Variants of a minibinder against 5-hydroxyisourate hydrolase

The target was 5-hydroxyisourate hydrolase from Bifurcata, or possibly one domain of it: MDGLPDEGGGRPQVANSSEGHHTSLSVHALNVLTGLPATGLGVHLSQLRDSNQAWMELMTSATSTDGRMDRSPLASLQLESGTYKLRFATGEYWQQQGLSSFYPYVEVVFTITKAERKVHVPLLLSPYSYATYRGS

The starting minibinder was: QSRFERAVEELEKNAASPEMFGAALAILQMIKDFFGQPVTDEQIERAEKAVAALFDHLAPEFPDDAETFERLKKYVLKVFREYAARARQ

Predicted complex (target, then binder):
Amino acid sequence: MDGLPDEGGGRPQVANSSEGHHTSLSVHALNVLTGLPATGLGVHLSQLRDSNQAWMELMTSATSTDGRMDRSPLASLQLESGTYKLRFATGEYWQQQGLSSFYPYVEVVFTITKAERKVHVPLLLSPYSYATYRGS
Amino acid sequence: QSRFERAVEELEKNAASPEMFGAALAILQMIKDFFGQPVTDEQIERAEKAVAALFDHLAPEFPDDAETFERLKKYVLKVFREYAARARQ
Repeated sequence: MDGLPDEGGGRPQVANSSEGHHTSLSVHALNVLTGLPATGLGVHLSQLRDSNQAWMELMTSATSTDGRMDRSPLASLQLESGTYKLRFATGEYWQQQGLSSFYPYVEVVFTITKAERKVHVPLLLSPYSYATYRGS
Repeated sequence: QSRFERAVEELEKNAASPEMFGAALAILQMIKDFFGQPVTDEQIERAEKAVAALFDHLAPEFPDDAETFERLKKYVLKVFREYAARARQ
């Protein structure tokens, strides 16, 4: 991974990945049983590495009281085009509420293209179902 | 044609965008699943409030089409009440 020592000086690895196109990612998780935000839901973001088709974890965080990531490092992350995965720790979320979930976790795999400045991923979550869609 | 299928068609006709259709459809599917099992009157009352709250939390996604989204909310709540009436028989 660090076999590129020539690029180390003062330039982050994303500076030359696209022609200045970077995309912000947002998440909004809602608890279907209560109709309220899903607070404290663990979230892992990973990017698919083209060279070996492995997932590289970029961030681990959790949803805030409003079910969003506005106050986490995710909100400031500028993403290049590529394939990404969000992993939601839904089993732990429900267990903390005294419920068991059919889903130990939920993963959403999506693409970011150069045409997108913002990508929004809503998650509607219950112990026995989930739904997501491309948000606006 | 089932009640669910008619509701899906109505959402698709009246949503302002595929994203709005997707949001309303997600809630409609959860309503169908909720009534796919025995439920008490108390559970129904809580679920109706939860459905309304879900729409209210999603409404900021559609600032330019807020009136349309409110109409979809009212329609989906009407469908909820139709399911509830059958479940109470």

All structures here were computed, and every gain, loss or tie is an estimate rather than a measurement.

The first trial, D33->N + E61->I, was predicted to impair binding severely. Binder D33, on helix 2, had grazed target S129, while E61, on helix 3, had rested against target H120. With both acids gone, the binder could not be placed reliably, and neither edit could be blamed alone.

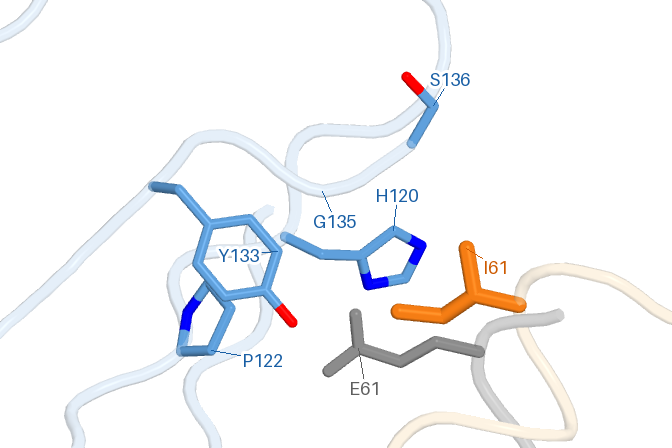
E61->I near target H120, P122, Y133, G135 and S136, with the old side chain gray, the new one orange and target residues blue. In every panel, a dashed line is a polar contact in that particular model; some don't hold up in repeat predictions, and the text doesn't count them.

A53->N, on helix 3, was superior by the score and became the best design so far. The alanine had lain against target G35. Asparagine kept that contact, reached target L36 and hydrogen-bonded to the backbone of T34, suggesting that a short amide suited this exposed stretch of main chain. Binder H57 also gained target L36, although binder L54 lost target V32.

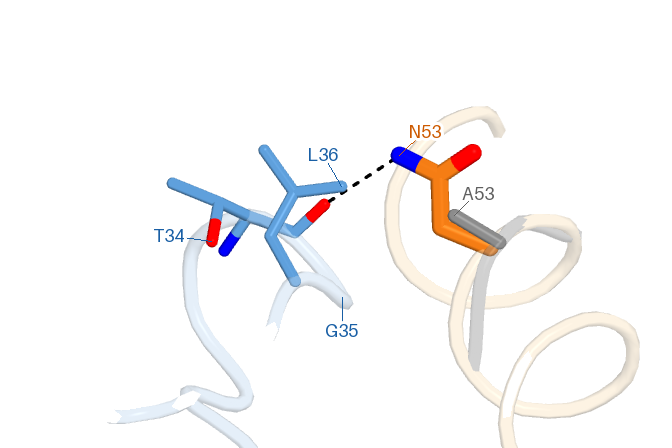
A53->N beside target T34, G35 and L36.

With M30->S + H57->V, predicted affinity decreased sharply. Binder M30 had stretched from helix 2 across target V32, L124, Y130 and A131, whereas serine only brushed V32. On helix 3, valine kept the histidine's contact with target L30 but lost L36 and P37. Both edits gave up nonpolar contact, so either could have contributed.

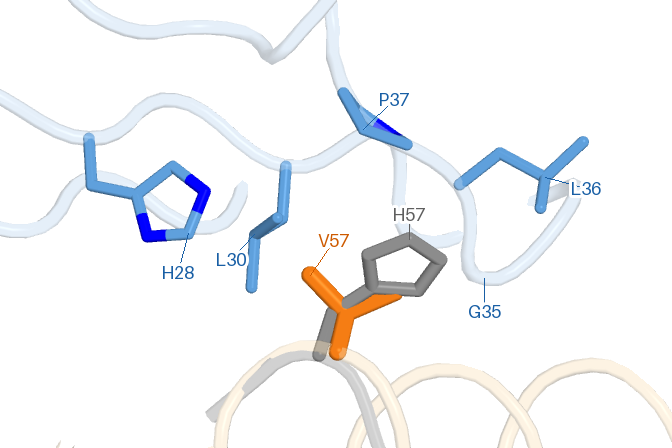
H57->V with target H28, L30, G35, L36 and P37.

A23->I, on helix 2, was expected to reduce affinity. Alanine had sat against target Y133, yet the larger isoleucine found no lasting partner. That tyrosine now met binder P18 and E19 and lost A26, and the salt bridge from binder E19 to target R134 disappeared. The branched side chain probably did not fit where the methyl group had.

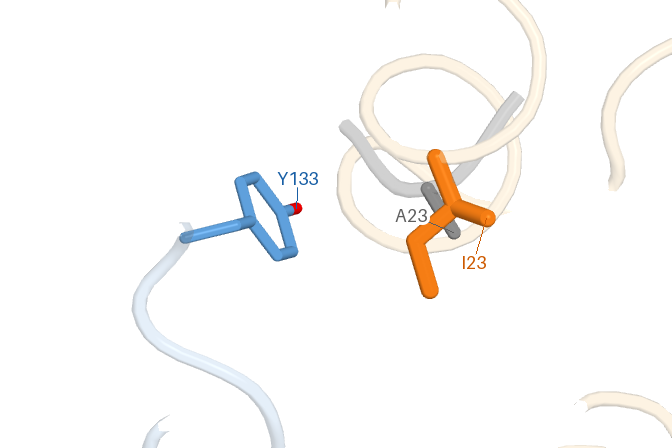
A23->I and target Y133.

I27->L, also on helix 2, was inferior by the score. Leucine settled against target L124, which isoleucine had only skimmed, and binder E61 gained a hydrogen bond to target Y133. However, binder M30 lost target A131, and target T34 lost both its contact with binder A50 and its hydrogen bond from N53. Those losses may have outweighed the gains.

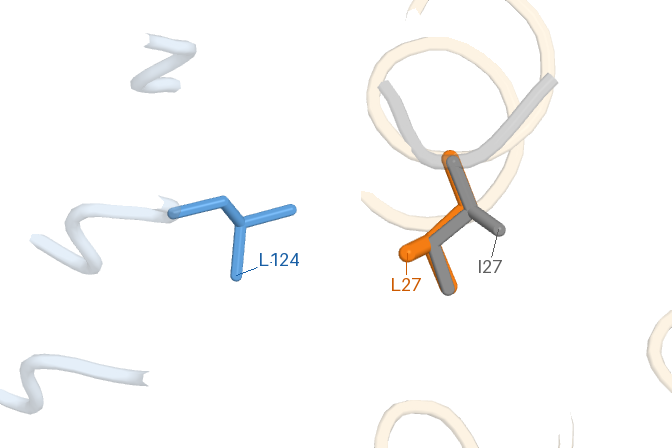
I27->L next to target L124.

I27->V + L54->V was predicted to improve binding, and both edits were carried forward with N53. Binder position 27 still only skimmed target L124, while position 54, on helix 3, exchanged target L30 for V32 and kept G35. Binder M30 extended to target L125 and S129, and binder D33 hydrogen-bonded to that serine, although N53 lost its bond to the target backbone. The smaller pair may have let helix 2 seat more closely, but the trial did not separate their effects.

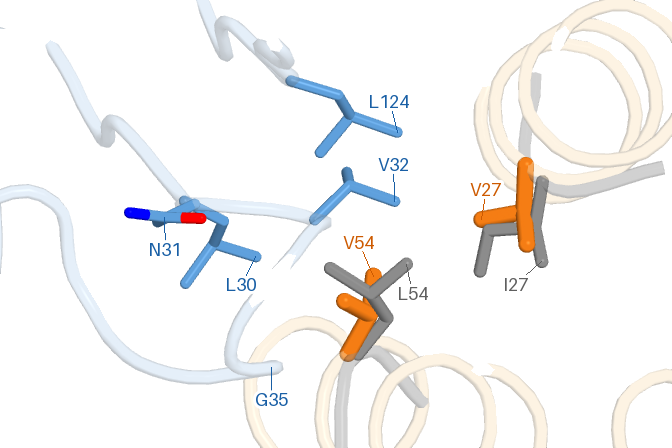
I27->V + L54->V with target L30, N31, V32, G35 and L124.

E61->Q was predicted to diminish binding greatly. In the best design so far, the glutamate lay against target H120 and Y133 and hydrogen-bonded to Y133 and the backbone of S136. Glutamine made only glancing contacts there. Since the two side chains are nearly the same size, the charged carboxylate, with both oxygens able to accept hydrogen bonds, was probably what mattered.

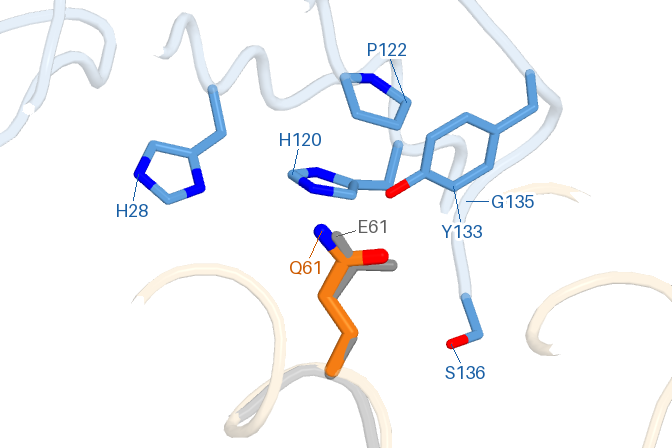
E61->Q among target H28, H120, P122, Y133, G135 and S136.

A50->K + F62->L was far inferior by the score. On helix 3, alanine had touched target T34; lysine added L33 and G35 and hydrogen-bonded to the L33 backbone. Binder loop position 62 remained marginal to target S136. Meanwhile, binder E61 left target Y133 and S136 for H28 and R68, a possibly costly rearrangement that could not be assigned to either edit.

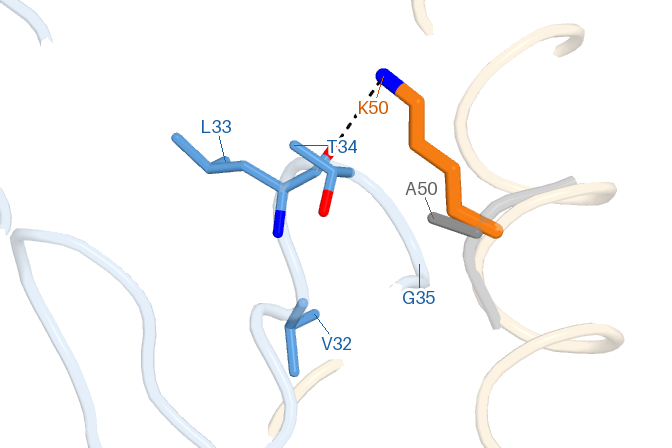
A50->K beside target V32, L33, T34 and G35.

Predicted affinity decreased with G22->Y, on helix 2. The new ring leaned on target Y133, which glycine had scarcely reached. But binder E61 lost its packing against that same tyrosine, and binder M30 lost target A131, so the added bulk seemed to disturb contacts already in place.

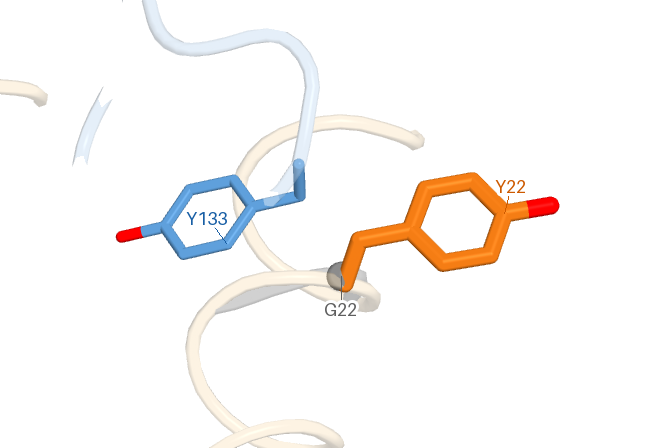
G22->Y near target Y133, with the old binder laid onto the new pose.

E19->R left predicted affinity about the same and was not kept. This helix 2 glutamate had formed a salt bridge with target R134. Arginine still touched target R134 and S136, but brought like charges together. That the reversal was tolerated suggested that the bridge contributed little, perhaps because water screened it.

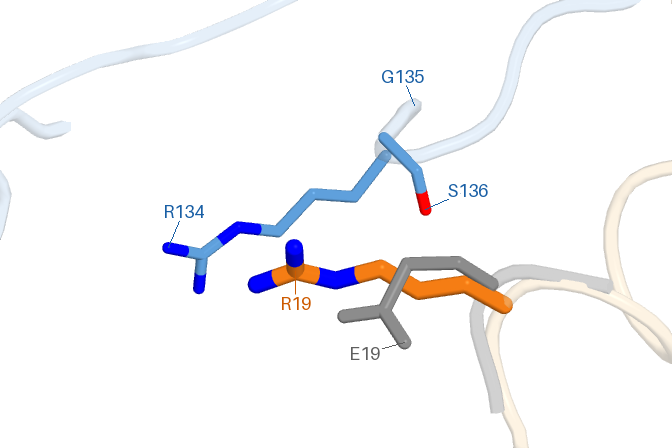
E19->R with target R134, G135 and S136.

V27->L was roughly level by the score, so valine stayed. Leucine again made fuller contact with target L124, while binder E19 lost its packing against target R134 and binder E61 its bond to the target S136 backbone. As before, extra contact at this position brought no net benefit.

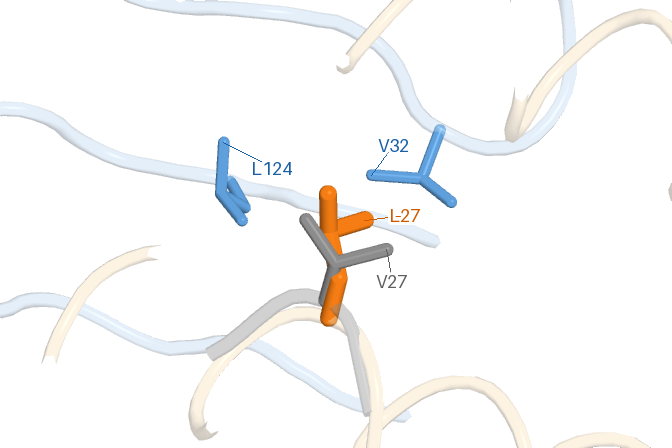
V27->L beside target V32 and L124.

A50->L + E61->L was expected to reduce affinity drastically. Binder A50 had met target T34, and E61 had bonded to target Y133 and S136, but the variant gave no trustworthy arrangement to compare. Leucine cannot make the glutamate's hydrogen bonds, which was a plausible cause, though bulk at position 50 could also have mattered.

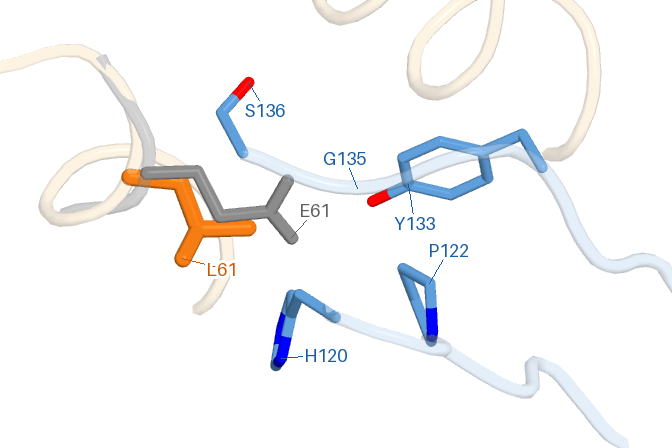
E61->L near target H120, P122, Y133, G135 and S136, with the variant laid onto the earlier design's pose.

M30->Y was predicted to impair binding. Tyrosine kept target V32 and S126 and reached Y128, but gave up the methionine's contacts with L124, L125, S129, Y130 and A131. Hydrogen bonds from binder D33 to target S129 and binder E61 to target S136 also went. A rigid ring apparently could not follow this strand surface as flexible methionine had.

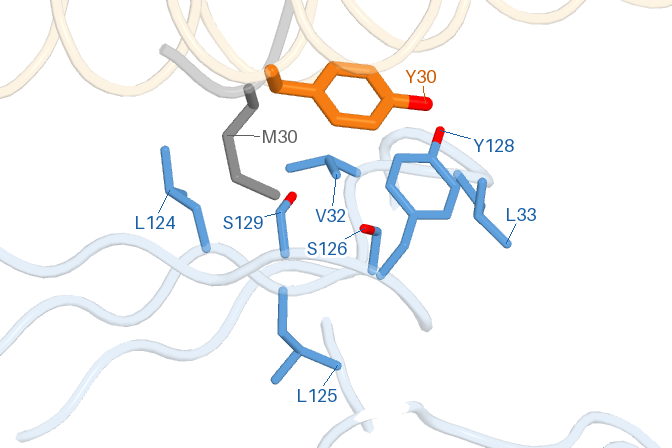
M30->Y among target V32, L33, L124, L125, S126, Y128 and S129.

With A50->I, predicted affinity decreased steeply. Isoleucine added target V32 and L33 to the alanine's contact with T34, but binder M30 lost target L125, S129 and A131. This edit came alone, and it suggested that bulk against the target loop propped helix 2 away from the strands.

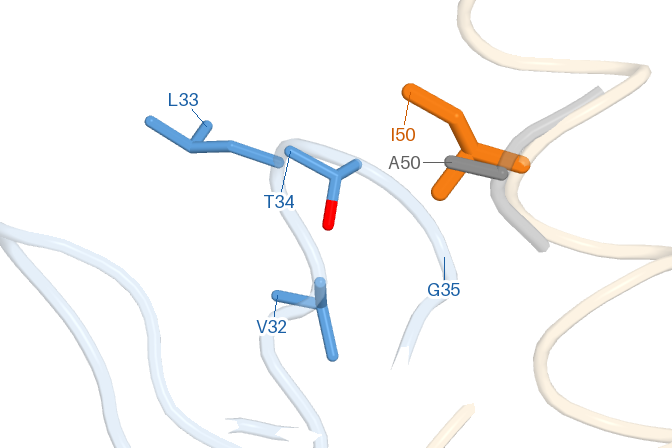
A50->I with target V32, L33, T34 and G35.

V51->F, one residue further along helix 3, was predicted to boost binding and joined the best design so far. Valine had made no consistent contact, whereas phenylalanine reached target V32. Binder V54 also gained target L124, and only the packing of binder E19 against target R134 was lost. The ring probably filled spare room at the hydrophobic patch.

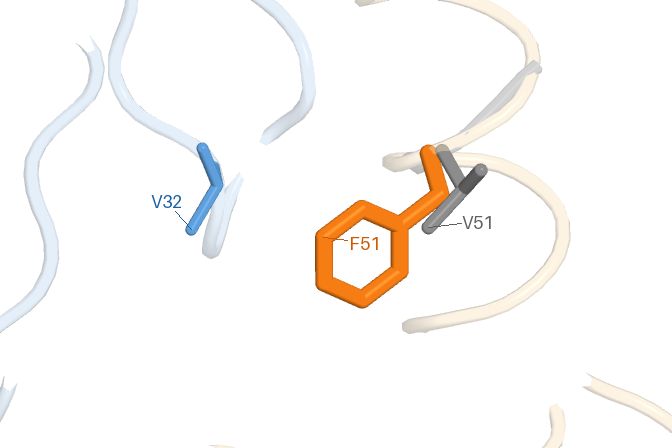
V51->F and target V32.

A50->V + E61->N was predicted to diminish binding substantially. Valine spread from target T34 onto V32 and L33, as isoleucine had. The shorter, neutral asparagine lost the bonds to target Y133 and S136 and merely brushed H28, R68, H120 and S136. Each edit resembled one that had been unfavorable alone, so both may have contributed.

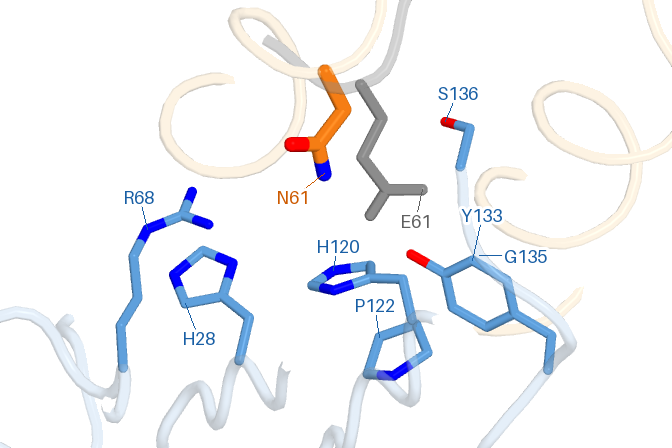
E61->N among target H28, R68, H120, P122, Y133, G135 and S136.

L58->G + E61->R was far inferior by the score. Binder L58 had covered target L30, and E61 had engaged target H120, Y133 and S136; the variant's placement was too uncertain to yield contacts. Glycine removes a nonpolar side chain and can loosen a helix, while arginine reverses the charge, so either was a plausible cause.

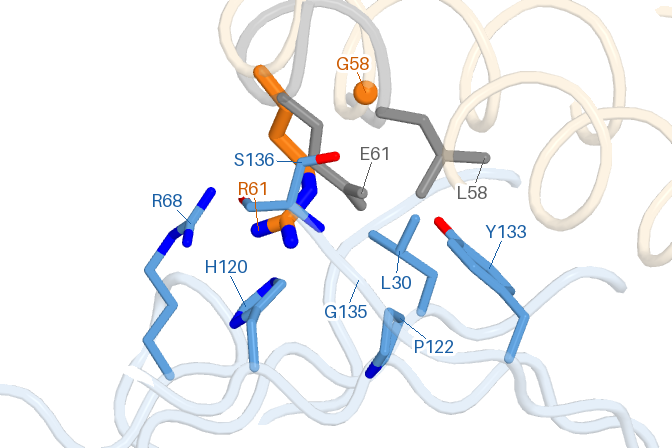
L58->G + E61->R near target L30, R68, H120, Y133 and S136, with the variant laid onto the earlier design's pose.

The best design overall carried I27->V + V51->F + A53->N + L54->V. It was far superior to the start by the score, and its interface was modelled with confidence. Its sequence was: QSRFERAVEELEKNAASPEMFGAALAVLQMIKDFFGQPVTDEQIERAEKAFANVFDHLAPEFPDDAETFERLKKYVLKVFREYAARARQ

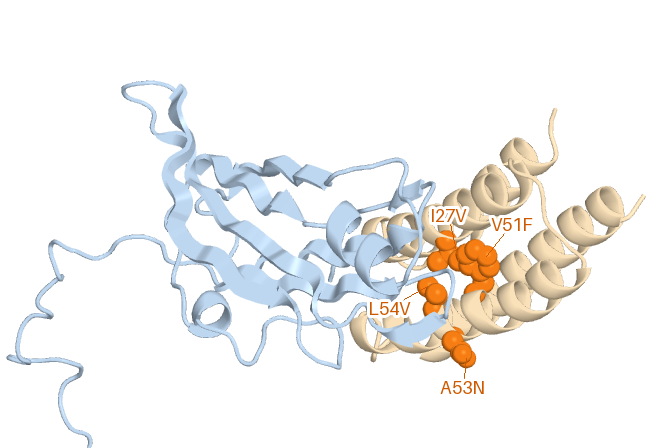
The final complex, with the target pale blue, the binder pale orange and side chains that differ from the start as orange spheres.

The predictions favored a binder that covered the nonpolar patch around target L30, V32 and L124 and supplied a carboxylate beside target H120, Y133 and S136. On the binder, that meant flexible methionine at 30, phenylalanine at 51 and glutamate at 61, where even glutamine was a poor substitute. Valines at 27 and 54 were favored as a pair, and asparagine was favored at 53, although its hydrogen bond did not persist. Binder D33 bonded to target S129, and H57 and L58 covered target L30, but none of these was edited alone.

The predictions disfavored replacing binder E61, putting tyrosine at 30, or adding bulk at 22, 23 and 50, where small residues lay close to target Y133 or T34. Charge at binder position 19 mattered little. Larger side chains appeared to help only where they left the contacts of binder M30 and E61 intact.